Scientist: The target is a DUF1643 domain-containing protein from Dolichocephalovirinae.

Target sequence: MTAITSHAILSEENPPLYRYWLERVWDDALPVMVWVMLNPSTADHTVNDPTILACMDFARRNGCGSIAVVNLYGFRSPHPKVMKAAKDPIGDLTYDHLQKAMRMVKDRPGSLAICGWGNGDFNYMALGLRRHAQDAGVTLHCFGVTKDGSPKHPLARGLHRIPRDTPPQPYTIV

Starting minibinder: MGIRTEKNQKEFMKSVIFMVKDLLKQGQVEAAFSLVEEVKPYFTEKNYEKLKKEARKAYEEWLKSQ

Modelled complex:
């Protein structure tokens, strides 16, 4: 395994309540794979949890040299119900980083924007992503959709499991 | 619950209006107004009135283009 540069943008609380950006770089000459997820877990920027390892694996297999992870909600929690019950599930910089991620994909040929927030009720925050992607001229992708049309999470299990050689497909937020 | 900051409410409003305009372009007038009703809980009363005003303006402009 080659050396990997790691970077995160967190809110100022201790411990931080929000994560706006997570980045892993193993080859800066290659394109980026951006992942748009539901919300960050409580793992910090120095720890690769199973979701981050899966995102990196998909990125390597698709010719990318880095991942950047952004979210529909910035509030850090392993439990979406806890996140949605927070006083501010979004956080101040979430929209800024969604926009930044779309510009990064547009500016770097061969890069991909992957939706991976999984099954659930998220339509209103995904409208922001739809706007930023269209404004930047970026086509969103995913590695598959659930029965209700949501983009599969990289660790989806059972019938929704993503075979490792699955190619990304265009994804339209509806 | 909601969208707590003024900054985030303004950004969300822009995204809702963006989708309203897109639905109108597709001729989906009922869907556009249903979206406006569905998002009411995420706004303060003041900002929801602004959203409704902007959605009405988008609809009127769309009507003129027909």
């Amino acid at each position: 395994m080659t050396a990997i540069t790691s970077h995160a943008i967190l809110s100022e609380e201790n411990p931080p309540l929000y994560r706006y950006w997570l980045e892993r770089v193993w080859d800066d000459a290659l394109p980026v794979m951006v992942w748009v997820m539901l919300n960050p877990s409580t793992a910090d920027h120095t720890v690769n949890d199973p979701t981050i390892l899966a995102c990196m694996d998909f990125a390597r297999r698709n010719g990318c040299g880095s991942i950047a992870v952004v979210n529909l909600y910035g509030f850090r929690s392993p439990h979406p119900k806890v996140m949605k019950a927070a006083k501010d599930p979004i956080g101040d910089l979430t929209y800024d980083h969604l926009q930044k991620a779309m510009r990064m994909v547009k500016d770097r040929p061969g890069s991909l924007a992957i939706c991976g927030w999984g099954n659930g009720d998220f339509n209103y925050m995904a409208l922001g992503l739809r706007r930023h992607a269209q404004d930047a001229g970026v086509t969103l992708h995913c590695f598959g959709v659930t029965k209700d049309g949501s983009p599969k999470h990289p660790l989806a299990r059972g019938l929704h499991r993503i075979p490792r050689d699955t190619p990304p497909q265009p994804y339209t937020i509806v | 619950m909601g969208i707590r900051t003024e900054k985030n409410q303004k950004e969300f409003m822009k995204s809702v209006i963006f989708m309203v305009k897109d639905l109108l372009k597709q001729g989906q007038v009922e869907a556009a107004f249903s979206l406006v009703e569905e998002v009411k809980p995420y706004f303060t009363e003041k900002n929801y009135e602004k959203l409704k005003k902007e959605a009405r303006k988008a609809y009127e402009e769309w009507l003129k283009s027909q």

Colleague: All the structures and binding outcomes here are computed predictions, not measurements.

Scientist: Round 1 makes binder edits T5->Y and K14->Y. Loop residue T5 grazes target D88 and D92, while K14 in helix 1 rests against target R131. Is the pair harmful or helpful?

Colleague: Very harmful, by prediction, with no reliable pose. Either bulky ring might be hard to accommodate. The start remains the reference, the best design so far, on which each round builds.

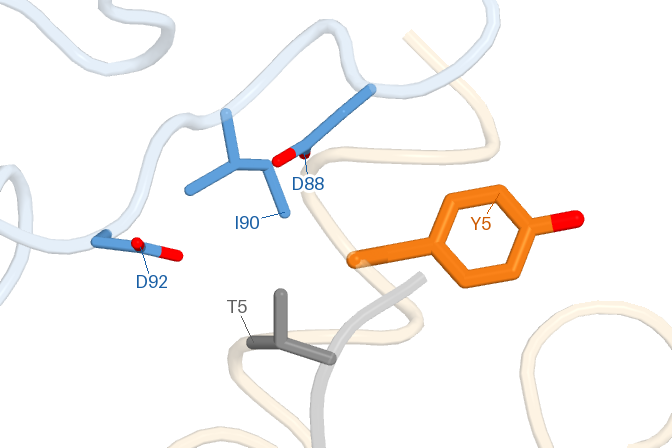
T5->Y overlaid on the earlier pose, with the old side chain gray, the new orange, and target D88, I90 and D92 blue. Each close-up shows one of several predicted models, with close polar atoms joined by dashes; the text counts only contacts that most of the models share.

Scientist: In round 2, binder M19 in helix 1 lies against target L127 and R130. With M19->H, would binding suffer?

Colleague: Yes, predicted binding suffers. Histidine keeps both contacts and adds a hydrogen bond to the target L127 backbone, but burying a polar ring may cost more than that bond repays.

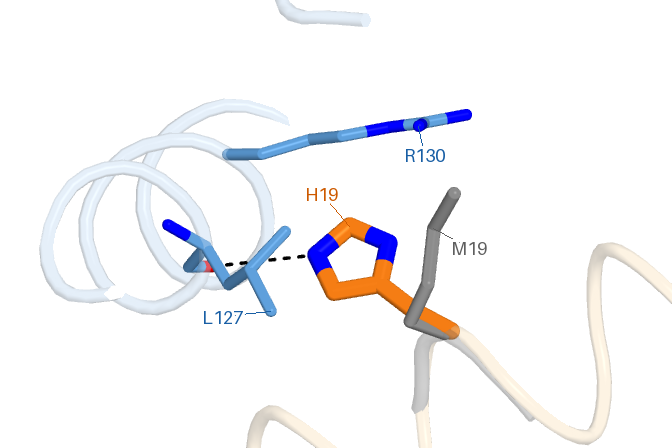
M19->H beside target L127 and R130.

Scientist: Round 3 is N8->Q in helix 1. The asparagine hydrogen-bonds to the target's G91 backbone and touches its Y95. Where does the variant stand?

Colleague: Far behind the reference in predicted binding, with no dependable placement. The extra methylene probably carries the amide past its backbone partner.

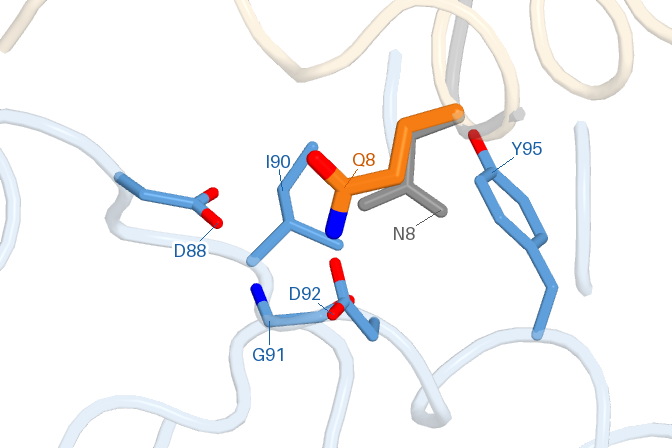
N8->Q overlaid on the earlier pose near target G91 and Y95.

Scientist: In round 4, binder F18 in helix 1 leans on target R131 and Q134. Predict the consequence of F18->Q.

Colleague: Probably stronger engagement, so this becomes the reference. Glutamine still touches target R131 and now hydrogen-bonds to target D135; an amide likely suits this charged patch better than a phenyl ring. Binder F12, S15 and M19 also gain packing against target L127, R131 and V174, respectively.

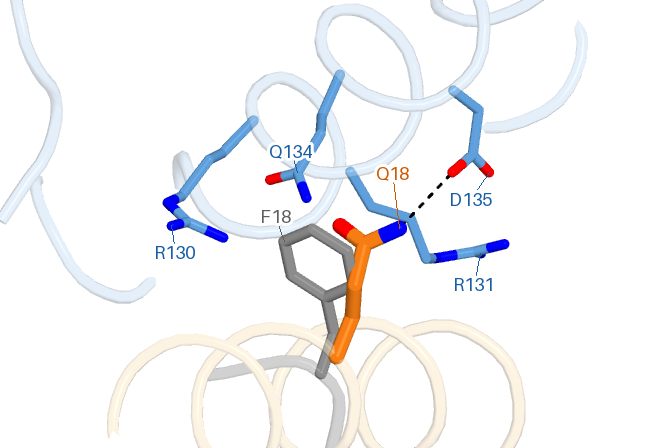
F18->Q beside target R131, Q134 and D135.

Scientist: Round 5 returns to binder N8, which sits against target I90 and Y95 and bonds to the G91 backbone. N8->I would impair recognition. True?

Colleague: True, and severely in the model, which finds no convincing pose. Isoleucine's side chain cannot hydrogen-bond. Together with glutamine's result, that suggests both polarity and length matter.

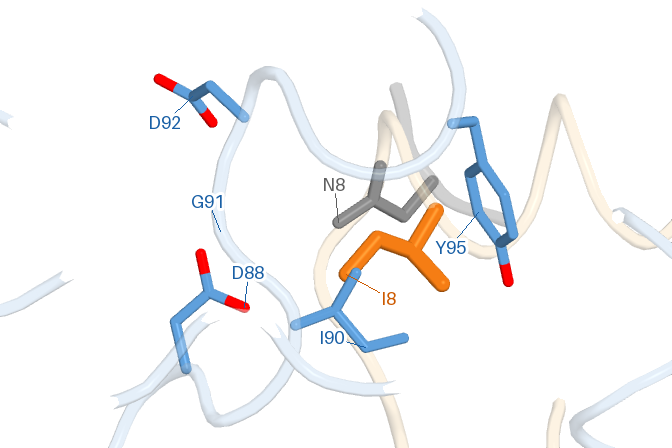
N8->I on the earlier pose near target I90, G91 and Y95.

Scientist: Round 6 pairs K14->S with S15->Q in helix 1. Both original residues touch target R131; the serine also hydrogen-bonds to it and contacts target L127. Does the modelled complex tighten or loosen?

Colleague: It loosens greatly, leaving no trustworthy pose. Lost lysine packing or crowding by glutamine could be responsible, but the effects cannot be separated.

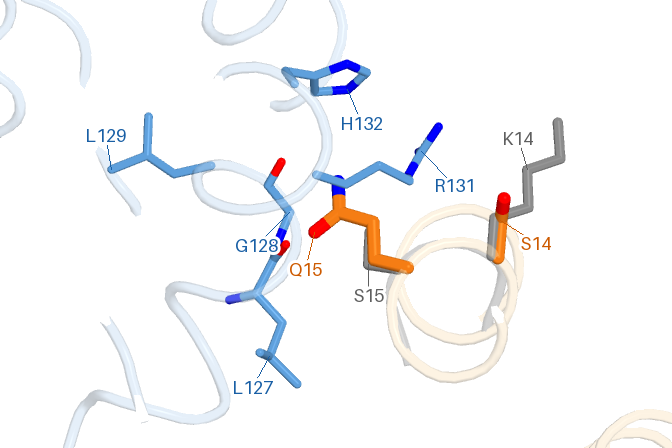
K14->S and S15->Q on the earlier pose near target L127, G128 and R131.

Scientist: Round 7 makes Y42->F in helix 2, where the tyrosine lies against target Y124 and M125. Harmful or helpful?

Colleague: Predicted to be very harmful, and the binder cannot be placed reliably. Only a hydroxyl is removed, and the contacts don't explain so large a loss.

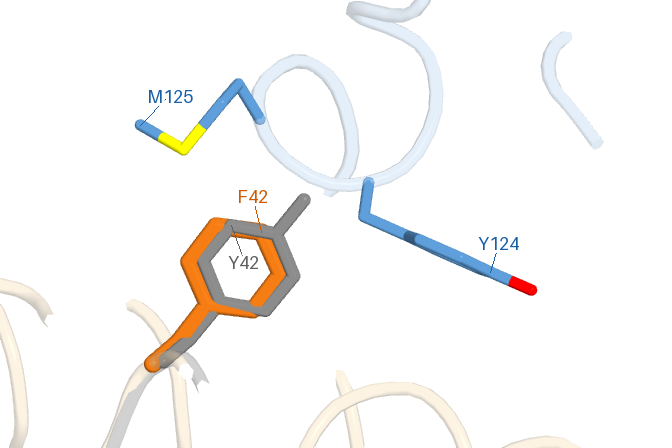
Y42->F on the earlier pose near target Y124 and M125.

Scientist: Round 8 combines K7->R and F12->W in helix 1. The lysine hydrogen-bonds to the target's D92 backbone and forms a salt bridge with its D96. The phenylalanine meets target Y124 and L127. Would binding suffer?

Colleague: Yes, predicted binding falls sharply, with no credible pose. Both edits keep the general chemistry but add bulk, which either site might resist.

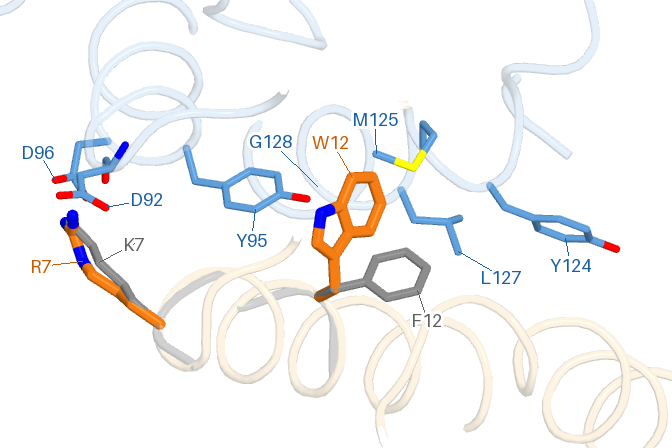
K7->R and F12->W on the earlier pose near target D92, D96, Y124 and L127.

Scientist: Round 9 is S15->E, replacing the serine that nestles against target L127 and hydrogen-bonds to target R131. Where does it stand?

Colleague: Far behind the reference in the prediction, with no settled pose. Glutamate could in principle pair with arginine, but this spot may only have room for a small side chain.

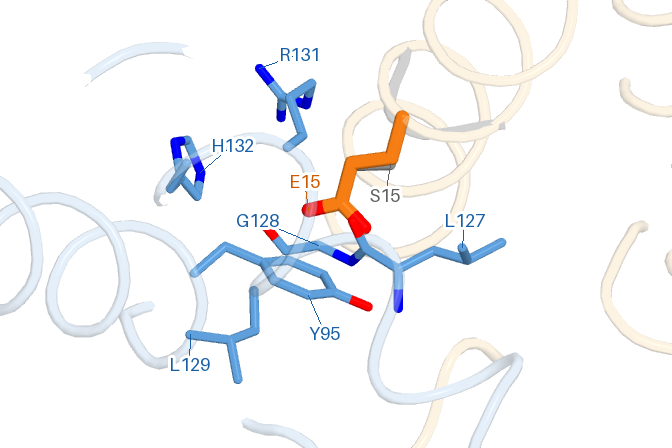
S15->E on the earlier pose near target L127, G128 and R131.

Scientist: In round 10, binder loop residue R4 only skims target K84, A86, K87 and P89. What do you predict for R4->D?

Colleague: Probably much weaker engagement, and no reliable pose emerges. Those faint contacts don't explain it, though repulsion from nearby target D88 is possible.

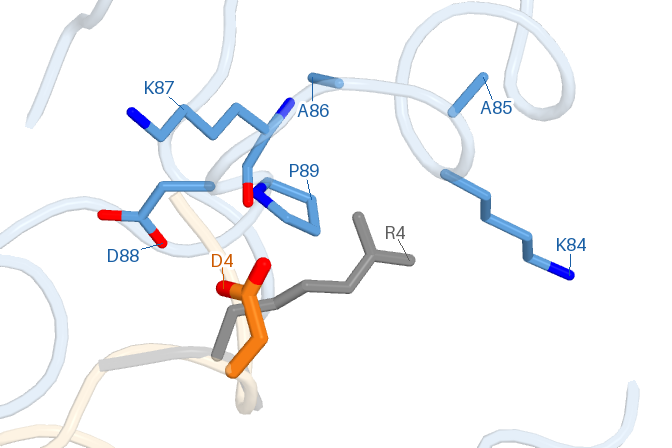
R4->D on the earlier pose near target K84, K87 and D88.

Scientist: Round 11 shortens binder Q18, which touches target R131 and bonds to target D135. Q18->N would impair recognition. True?

Colleague: True, predicted recognition is badly impaired and the placement is uncertain. The shorter amide may not reach the aspartate.

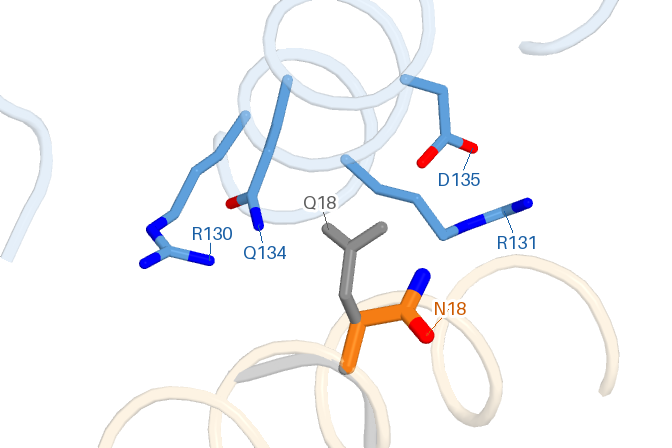
Q18->N on the earlier pose near target R131 and D135.

Scientist: Round 12 is M19->L. The methionine currently contacts target R130 and V174. Does the modelled complex tighten or loosen?

Colleague: It tightens greatly, giving a new reference with Q18 and L19. Leucine holds both contacts and adds target L127, although a backbone hydrogen bond between binder E11 and target R131 disappears. A branched, nonpolar side chain probably fits here better than flexible methionine or polar histidine.

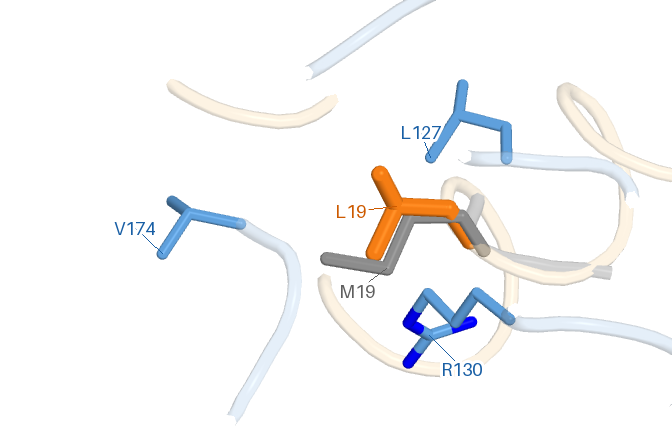
M19->L beside target L127, R130 and V174.

Scientist: Round 13 joins E11->W and Q18->D in helix 1. The glutamate touches target Y95 and forms a salt bridge with target R131; the glutamine touches that arginine and bonds to target D135. Harmful or helpful?

Colleague: Very harmful in the model, with no dependable pose. Tryptophan gives up the salt bridge, and aspartate may repel target D135. Either could account for the loss.

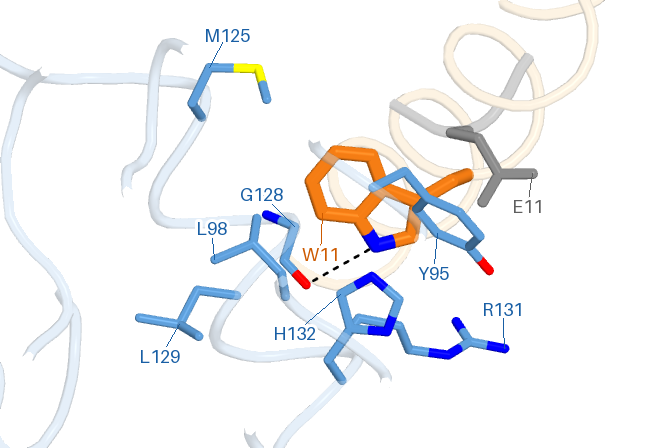
E11->W near target Y95 and R131.

Scientist: Round 14 makes K7->R alone, replacing the lysine that holds the target's D92 backbone and D96. Would binding suffer?

Colleague: Yes, it is expected to suffer heavily, and no clear pose appears. Arginine keeps the charge, but its broad, flat tip may not fit both partners. This edit could explain round 8, leaving F12->W unresolved.

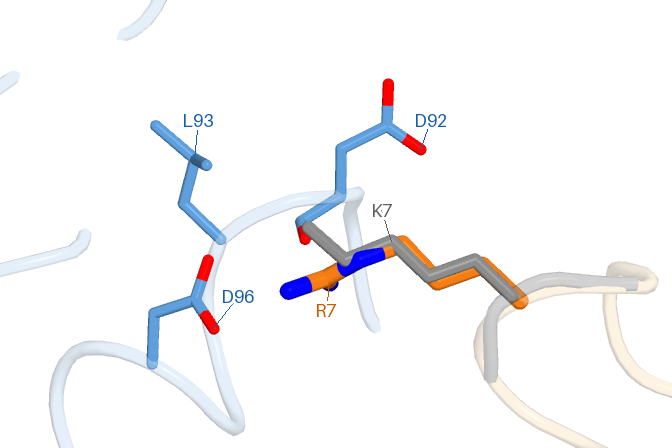
K7->R on the earlier pose near target D92 and D96.

Scientist: Round 15 is R4->N. The arginine brushes target K84 and A86 through P89. Where does this variant stand?

Colleague: About level with the reference in predicted binding, so it isn't kept. Asparagine hydrogen-bonds to the target K87 backbone, perhaps merely replacing a bond to water.

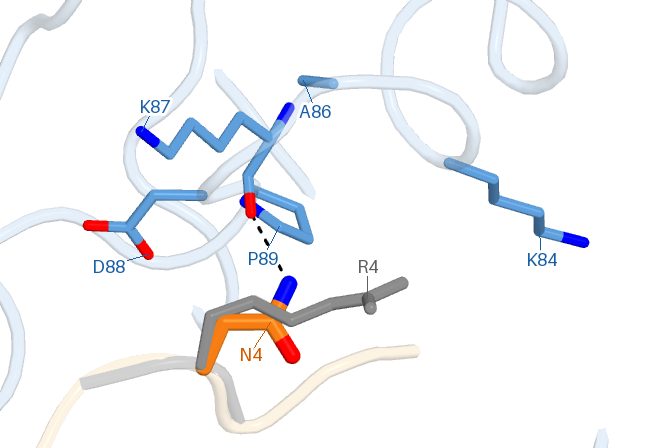
R4->N beside target K87, D88 and P89.

Scientist: Round 16 makes T5->Y alone, where the threonine lightly touches target D88 and D92. Predict the consequence.

Colleague: Probably much weaker engagement, without a convincing pose. The ring may crowd the target loop. That could suffice to explain round 1, so the effect of K14->Y remains unknown.

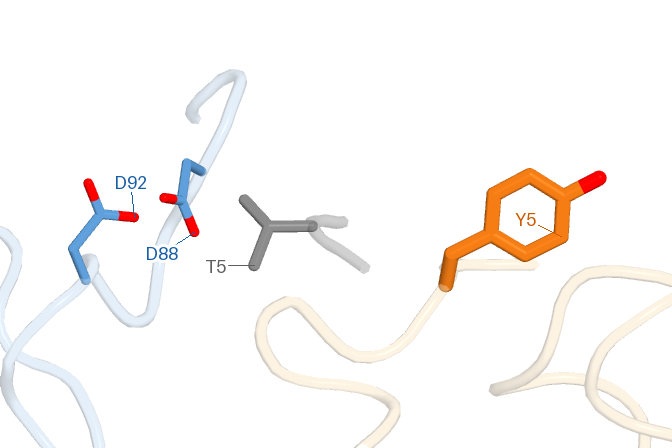
T5->Y on the earlier pose near target D88 and D92.

Scientist: In round 17, binder V39 in helix 2 presses against target Y124. V39->G would impair recognition. True?

Colleague: True, the predicted loss is large. Glycine hardly reaches the tyrosine, and the binder shifts. Its K7 loses both partners, and its N8 trades the target's G91 backbone for D96, while binder I3 and F12 pick up target Y95 and G128, respectively. Glycine likely removes hydrophobic support and may destabilize the helix.

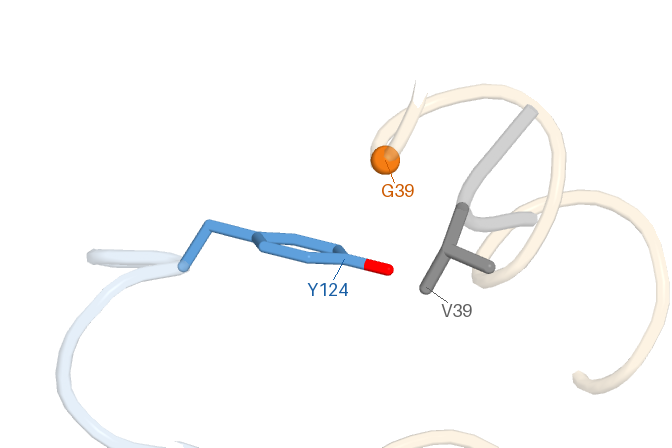
V39->G beside target Y124.

Scientist: Round 18 combines R4->L and Y42->F. The arginine skims target K84 and A86 through P89, and the tyrosine rests on target Y124 and M125. Does the modelled complex tighten or loosen?

Colleague: It tightens, and both edits are kept. Binder L4 settles against target I90 and M125, while F42 retains the tyrosine's partners. Binder I3 releases target I90 and M125, and binder M1 gains target Y73, P89 and M125. Hydrophobic repacking of the loop may help, but R4->L is never tried alone. Y42->F alone fares badly in round 7, before L19 is present, so neither edit can take the credit.

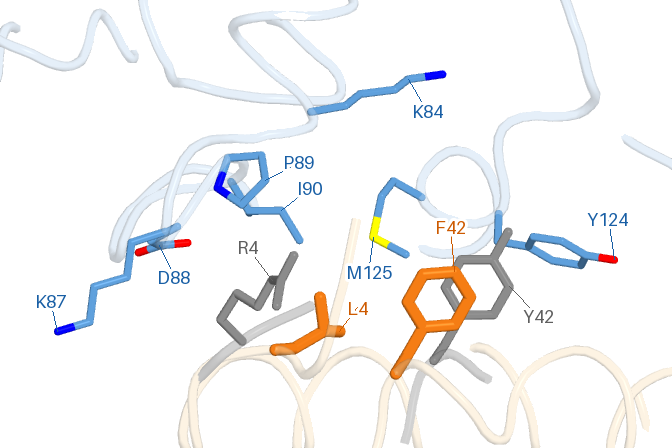
R4->L and Y42->F beside target I90, Y124 and M125.

Scientist: Which design is best overall?

Colleague: The one carrying R4->L, F18->Q, M19->L and Y42->F. It is predicted to bind far better than the start, with a confidently modelled interface.

Final sequence: MGILTEKNQKEFMKSVIQLVKDLLKQGQVEAAFSLVEEVKPFFTEKNYEKLKKEARKAYEEWLKSQ

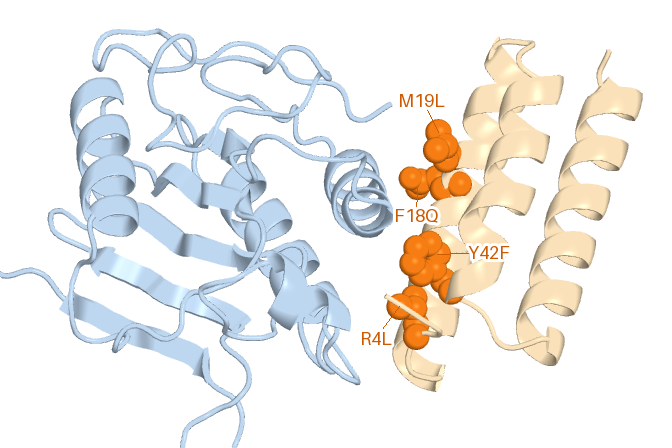
The final complex, with the target pale blue, the binder pale orange and side chains that differ from the start as orange spheres.

Scientist: What does this target want from a binder?

Colleague: The predictions favor nonpolar packing bordered by closely fitted polar contacts. Binder F12, L35, V39 and F42 gather around target Y124, and leucine at binder position 19 suits target L127, R130 and V174. Binder L4 covers target I90 and M125, though L4 and F42 are favored only as a pair.

Along helix 1, they favor lysine at 7 for target D92 and D96, asparagine at 8 for the target G91 backbone, a small serine at 15 for target R131, and glutamine at 18 to reach target D135. Binder E11 and D22 supply salt bridges to target R131 and R130, respectively, though neither is edited alone.

On the binder, they disfavor aspartate at 4, a bulky ring at 5, long side chains at 15, histidine at 19 and glycine at 39. Even conservative swaps at 7, 8 and 18 sharply weaken predicted binding, which suggests that reach and shape matter there as much as chemical class.